User: The target is a DUF4878 domain-containing protein from Sutterella, with this sequence: MINRRRFIQASALLIAGTSTLALTGCGSPKTPEDVACAFVRALYRGDAAEATKFFHVPADAKGAEVKIAEAKISESAAQAKDSASKQGGLRDVSIMEPVAKEAIEAGKCRARVKVAFGNGSSKVETAQLIKTEKGWLVTFGL

The starting binder is a nanobody, numbered sequentially along its chain: DVQLQESGGGLVQAGGSLRLSCAASGSLRNFLYVGWWRQAPGKEREFVARIALGVAPVLADSVKGRFTISIDSAENTLALQMNRLKPEDTAVYYCFAYGVEKYWGQGTQVTVSS

Folding the sequences together gives this model.
Amino acid sequence: MINRRRFIQASALLIAGTSTLALTGCGSPKTPEDVACAFVRALYRGDAAEATKFFHVPADAKGAEVKIAEAKISESAAQAKDSASKQGGLRDVSIMEPVAKEAIEAGKCRARVKVAFGNGSSKVETAQLIKTEKGWLVTFGL
Amino acid sequence: DVQLQESGGGLVQAGGSLRLSCAASGSLRNFLYVGWWRQAPGKEREFVARIALGVAPVLADSVKGRFTISIDSAENTLALQMNRLKPEDTAVYYCFAYGVEKYWGQGTQVTVSS
Repeated sequence: MINRRRFIQASALLIAGTSTLALTGCGSPKTPEDVACAFVRALYRGDAAEATKFFHVPADAKGAEVKIAEAKISESAAQAKDSASKQGGLRDVSIMEPVAKEAIEAGKCRARVKVAFGNGSSKVETAQLIKTEKGWLVTFGL
Repeated sequence: DVQLQESGGGLVQAGGSLRLSCAASGSLRNFLYVGWWRQAPGKEREFVARIALGVAPVLADSVKGRFTISIDSAENTLALQMNRLKPEDTAVYYCFAYGVEKYWGQGTQVTVSS
């Protein structure tokens, strides 16, 4: 079981040695690594509603622009779920490497997330994140 | 940061065609949408066209049927095909990308002569 919450600061190793940590139901992801993994995991499960919770739409976006953002997330989730289904299902989502301290201090970063599938294949997703008053969120082009 | 570079502007006679291109330093699919705006002398910048992947393009009424907007994902370029150009299409055309902020190119001049 992938089990990573606020106590797994490296966010890189869902399976390595600490597989039973309390990651669900205790609190929201806080680090950019955890947010990126939560977002990517929601996409690969096809859960657009959950993915949207980790996404930041530009502050001055209007109703039509918000609908564009929702449509893009929904399409990405459908495609990611379909991709995982064709590769033996989603097995694991983990961070490739920690986000650099300088990027965290700047409030803008990229996180590389490894997606592992049941057939043994994997791919890397890159999430772009900003620090907001509500915490770290995935966003559009930095 | 995000950089946008327009090309393809120039002088053309009324009824002619031009194709504008915009290259972006980041993947165009990572923006909320991308598009074109224009500014004629003495006027405010006005919307021309926008496109987002998975969503139908939107064009200003004044250019519908004459202009086409597209993204070439392989080349990572945004294009504006402008046909049946009129003198009132004379303007500086700006590439636009809506990401975490609003990003603008430096603009390319289009001049349509009678």

Expert: The structures and binding effects that follow may be plausible, but all are computed and none is measured.

User: In the first candidate, what does aspartate in place of the binder's Glu101 do to the strength of the complex?

Expert: Nothing notable, the predictions say. Glu101, in the CDR3 loop, only grazes the target's Lys108. Aspartate keeps the negative charge on a shorter side chain and makes no lasting contact, so little seems to be at stake. The starting design stays.

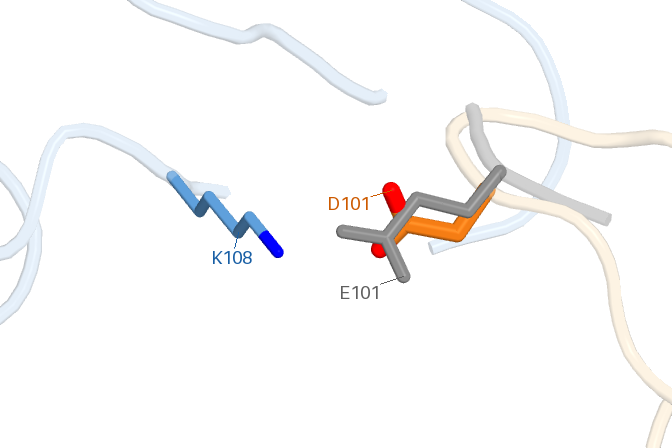
Aspartate in place of Glu101 near the target's Lys108, with the old side chain gray, the new one orange and target residues blue. In every panel, a dashed line is a polar contact in that particular model; the text goes by what most predictions agree on, which may be fewer bonds.

User: Would the binder bind better or worse with leucine in place of Tyr98?

Expert: Worse, according to the model. Tyr98, also in CDR3, rests against the target's Pro58 and Glu65, and hydrogen-bonds to Asp60 and the backbone of Ala61. With leucine, no reliable bound arrangement emerges. A shorter, purely hydrocarbon side chain cannot make those bonds, which probably matters in such an acidic patch. Tyr98 stays.

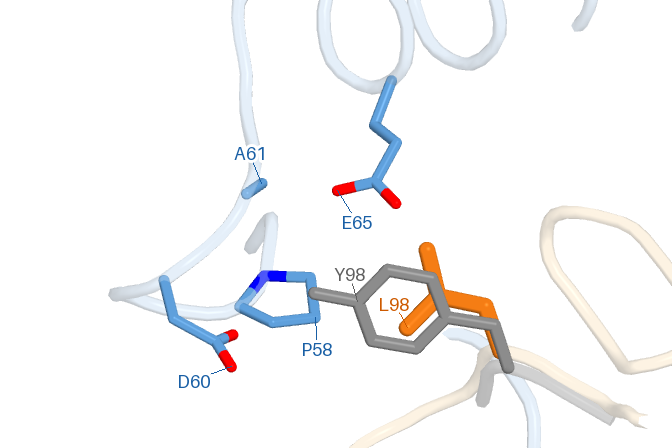
Leucine in place of Tyr98, with the target's Pro58, Asp60, Ala61 and Glu65.

User: Does a candidate with histidine in place of Phe31 retain less affinity than the best design so far?

Expert: Yes, it is predicted to retain less. Phe31, in CDR1, hydrogen-bonds through its backbone to the target's Lys72 and lies against Gly141. Histidine keeps the backbone bond but loses the contact with Gly141. Its smaller, more polar ring may cover this surface less well, and the mutation is dropped.

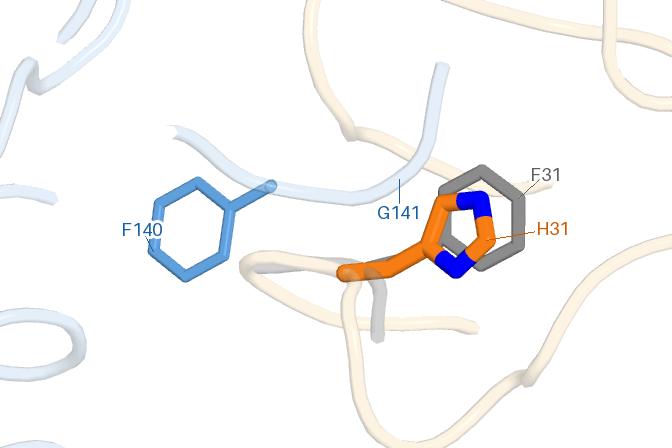
Histidine in place of Phe31, with the target's Phe140 and Gly141.

User: Hypothetically, would arginine in place of Tyr98 make this binder worse at binding the target or better?

Expert: Better, in the prediction. Arginine still lies along the target's Pro58 and Glu65, and it trades tyrosine's hydrogen bonds for salt bridges to Asp60 and Glu65. Elsewhere, the binder's Val100 loses contact with the target's Ile130, and the binder's Lys102 loses its salt bridge to Asp60. A long, positive side chain between two carboxylates apparently outweighs those losses. This becomes the best design so far.

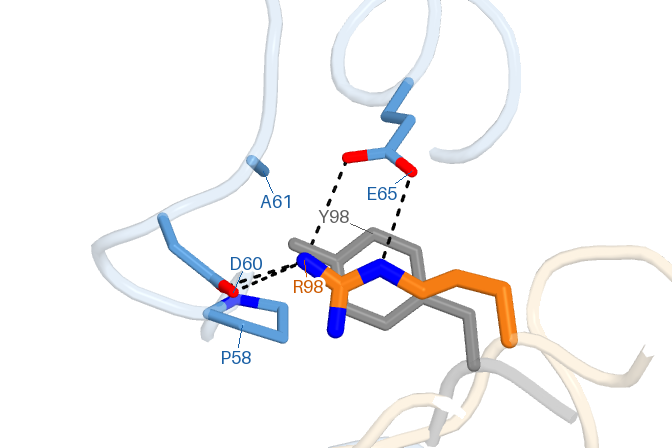
Arginine in place of Tyr98, with the target's Pro58, Asp60, Ala61 and Glu65.

User: With Arg98 present, does aspartate in place of Glu101 make the binder stickier?

Expert: No, it is expected to be about equally sticky. Neither residue holds a consistent contact with the target here, so shortening the side chain has little to disturb. Glu101 is kept.

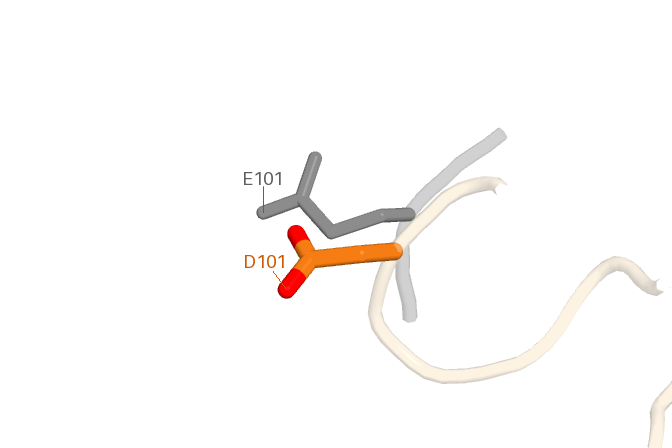
Aspartate in place of Glu101, with no target residue near enough to be drawn.

User: Is binding worse or better with both aspartate in place of Phe31 and asparagine in place of Gly54?

Expert: Far worse, as modelled. Beforehand, Phe31 makes its backbone bond to the target's Lys72, while Gly54, in CDR2, just brushes Glu75. Afterwards, the model cannot place the binder with confidence. Replacing a large ring with a small charged group could be costly, and asparagine could crowd the target's helix, but the blame cannot be assigned to either alone. Neither mutation is carried forward.

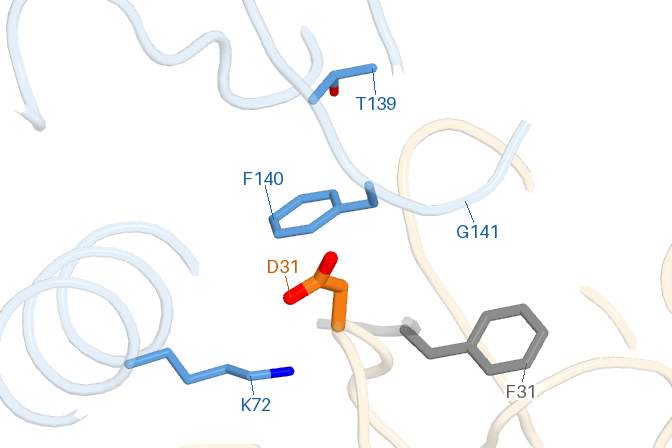
Aspartate in place of Phe31, laid onto the earlier design's pose, with the target's Lys72, Thr139, Phe140 and Gly141.

User: What does glutamate in place of Leu53 do to the strength of the complex?

Expert: It is predicted to strengthen it. The contacts don't explain why, since this CDR2 residue only skims the target's Lys72 both before and after. A negative charge near that lysine could be favorable, but no salt bridge appears. Glu53 joins Arg98 in the best design so far.

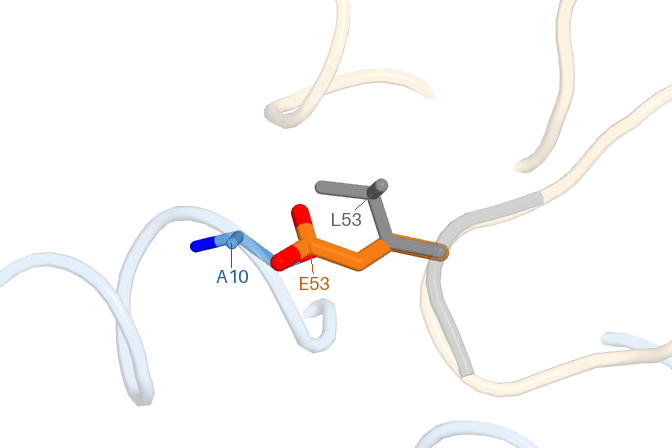
Glutamate in place of Leu53, with the old binder laid onto the new pose and the target's Ala10 drawn.

User: Would the binder bind better or worse with glutamine in place of Gly99?

Expert: Much worse, the prediction suggests. Gly99, in CDR3, makes only glancing contact with the target's Pro58, Phe140 and Gly141. Glutamine does settle against Phe140, but other binder residues pay for it: Asn30 loses its backbone hydrogen bond with the target's Gly141, Phe31 loses contact with the same residue, and Val100 comes away from Thr139. The likely reading is that glycine lets the binder approach this target loop closely, and an added side chain wedges them apart. Gly99 stays.

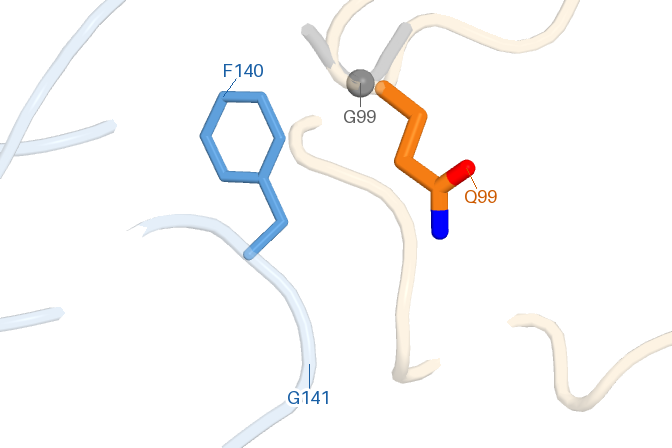
Glutamine in place of Gly99, with the target's Phe140 and Gly141.

User: Does a candidate with alanine in place of Gly54 retain less affinity than the best design so far?

Expert: No, its computed affinity is higher. Where glycine hardly reaches the target's Glu75, alanine nestles against Ala71, Lys72 and Glu75 on the helix. A single methyl group seems to fill a small gap, and it may also steady CDR2. The best design so far now carries Glu53, Ala54 and Arg98.

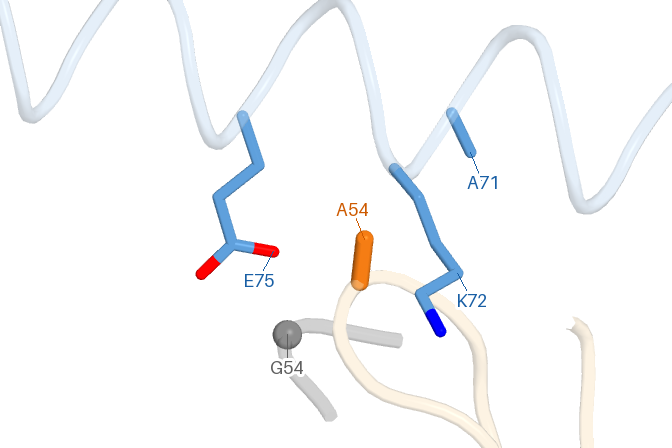
Alanine in place of Gly54, with the target's Ala71, Lys72 and Glu75.

User: Hypothetically, would aspartate in place of Glu101, together with lysine in place of Tyr103, make binding worse or better?

Expert: Neither better nor worse, by prediction. Position 101 goes from no stable contact to a faint one with the target's Lys108. At position 103, also in CDR3, tyrosine and lysine both just graze the target's Gly141 and Leu142. Both positions appear peripheral in this design, and the pair is not adopted.

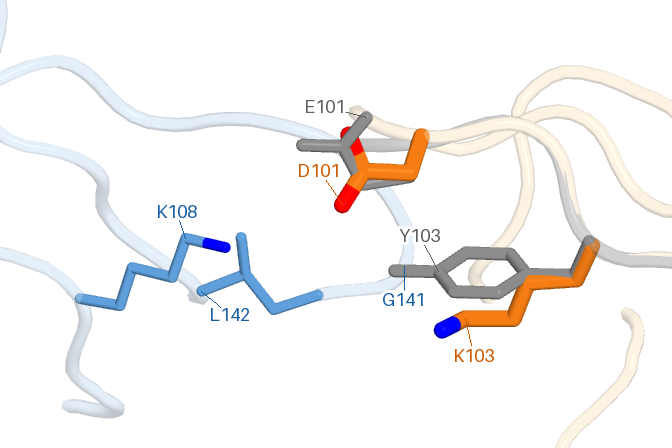
Lysine in place of Tyr103 and aspartate in place of Glu101, with the old binder laid onto the new pose and the target's Lys108, Gly141 and Leu142 drawn.

User: Does phenylalanine in place of Arg98 make this binder stickier to the target?

Expert: No, it is modelled as less sticky. The ring preserves the packing against the target's Pro58 and Glu65, but the salt bridges to Asp60 and Glu65 vanish with nothing polar to replace them. Taken with the leucine result, this suggests that filling the space is not enough, and that position 98 needs a hydrogen-bond donor able to reach Asp60. Arg98 stays.

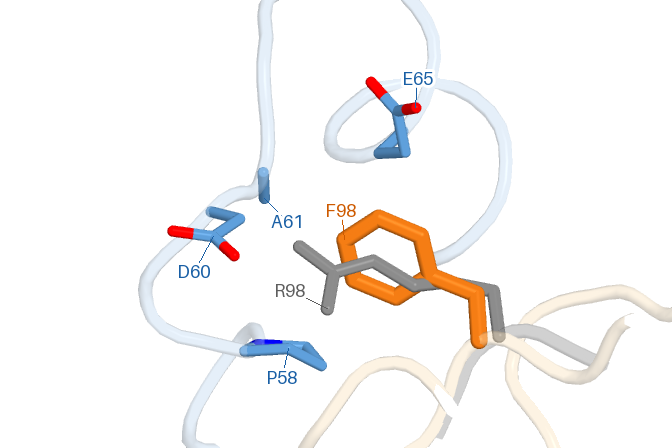
Phenylalanine in place of Arg98, with the target's Pro58, Asp60, Ala61 and Glu65.

User: Is binding worse or better with only lysine in place of Tyr103?

Expert: Neither; predicted binding is about unchanged. Tyrosine has fleeting contact with the target's Gly141 and Leu142, and lysine keeps only a light touch on Leu142. The ring seems to contribute little, and the best design so far remains as it is.

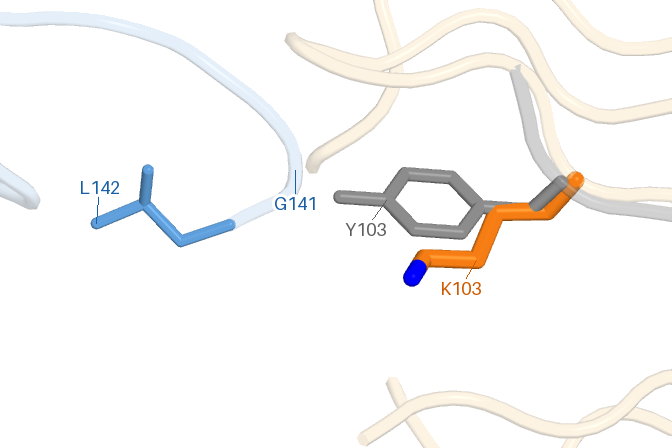
Lysine in place of Tyr103, with the target's Gly141 and Leu142.

User: What does tyrosine in place of Arg98, combined with lysine in place of Tyr103, do to the strength of the complex?

Expert: It strengthens it in the model. Tyr98 gives up arginine's salt bridges but lies against the target's Pro58, Asp60 and Glu65, and restores the hydrogen bonds to Asp60 and the Ala61 backbone. Lys103 makes no persistent contact, where tyrosine had slight ones.

Neighboring binder residues gain too. Val100 now meets the target's Pro58, and Glu101 forms a salt bridge with Lys108 and a backbone hydrogen bond with Gly141. In CDR1, the binder's Tyr33 loses a hydrogen bond to Glu65.

Lys103 alone made little difference, which points to Tyr98 or to the combination. Yet arginine beat tyrosine earlier, so the preference seems to depend on the rest of the binder, which now includes Glu53, Ala54 and Lys103. Both mutations are carried forward.

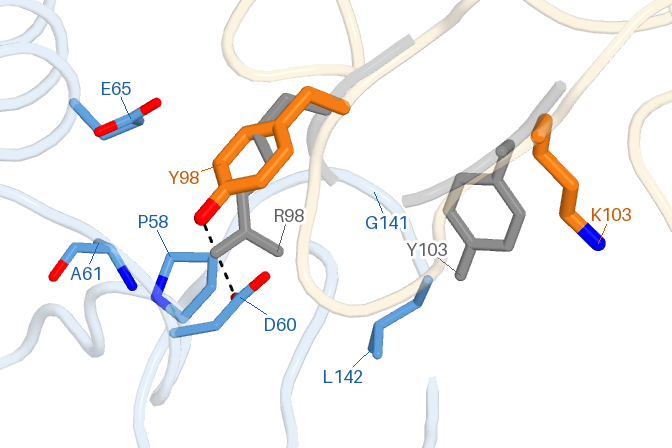
Tyrosine in place of Arg98 and lysine in place of Tyr103, with the target's Pro58, Asp60, Ala61, Glu65, Gly141 and Leu142.

User: Would the binder bind better or worse with histidine in place of Gly99?

Expert: It is expected to bind far worse. Glycine again sits lightly beside the target's Pro58, Phe140 and Gly141, whereas histidine yields no dependable placement of the binder. As with glutamine, there is probably too little room, or the loop needs a backbone shape that glycine adopts most easily. Gly99 is kept.

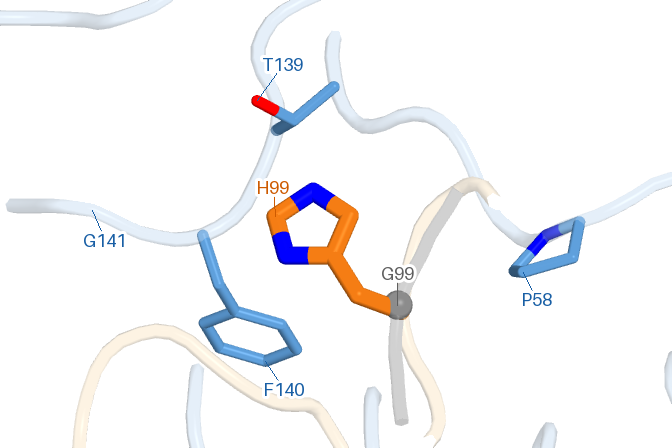
Histidine in place of Gly99, with the target's Pro58, Thr139, Phe140 and Gly141.

User: Does a candidate with tyrosine in place of Phe31 and tryptophan in place of Tyr33 retain less affinity than the best design so far?

Expert: No, it is predicted to retain about the same. Tyr31 reproduces phenylalanine's backbone bond to the target's Lys72 and its contact with Gly141. Tyr33 leans on the target's Glu65, while tryptophan hydrogen-bonds to it and rests against Ile68. Large aromatics appear tolerated at both CDR1 positions, at least together, but the pair offers no clear gain and is left out.

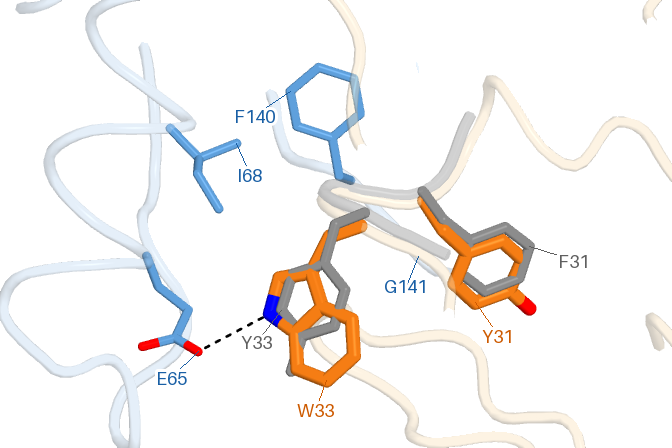
Tyrosine in place of Phe31 and tryptophan in place of Tyr33, with the target's Glu65, Ile68, Phe140 and Gly141.

User: Which design comes out best overall?

Expert: The one with glutamate in place of Leu53, alanine in place of Gly54 and lysine in place of Tyr103, with position 98 back at its original tyrosine. It is predicted to bind far better than the starting design, and its interface is modelled with confidence.

Its sequence is: DVQLQESGGGLVQAGGSLRLSCAASGSLRNFLYVGWWRQAPGKEREFVARIAEAVAPVLADSVKGRFTISIDSAENTLALQMNRLKPEDTAVYYCFAYGVEKKWGQGTQVTVSS

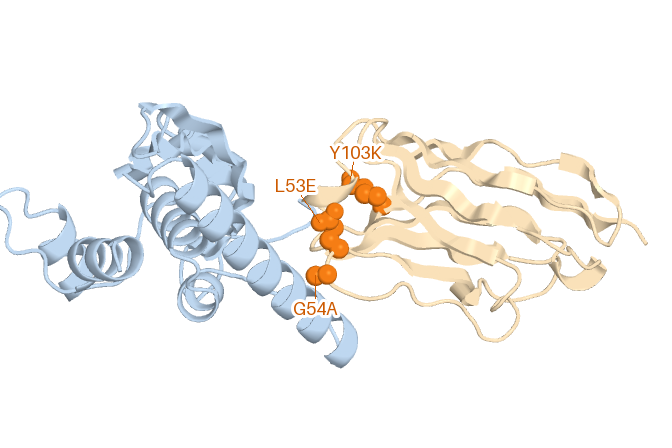
The whole final complex, with the target pale blue, the binder pale orange and the side chains that differ from the start as orange spheres.

User: What does this target want from a binder?

Expert: At the target's acidic patch, Asp60 and Glu65, the predictions favor a long side chain at binder position 98 that both packs against Pro58 and donates hydrogen bonds. Tyrosine or arginine serves, depending on the surrounding sequence. The binder's Lys102 adds a salt bridge to Asp60.

At the target's loop from Thr139 to Leu142, they favor a close approach, with glycine at binder position 99 and backbone hydrogen bonds from Asn30, Val100 and Glu101. A large aromatic at position 31 covers the target's Gly141. Glu101 also pairs with the target's Lys108 in the best design, though aspartate did about as well in earlier ones.

Along the target's helix, the binder's hydrophobic Leu32 meets Glu65, Ile68 and Ala69, Val55 meets Ile68, and an aromatic at position 33 lies beside Glu65. The predictions favor a small alanine at position 54 and, for unclear reasons, glutamate over leucine at 53.

They disfavor bulky side chains at position 99, purely hydrophobic ones at 98, histidine at 31, and the pairing of Asp31 with Asn54.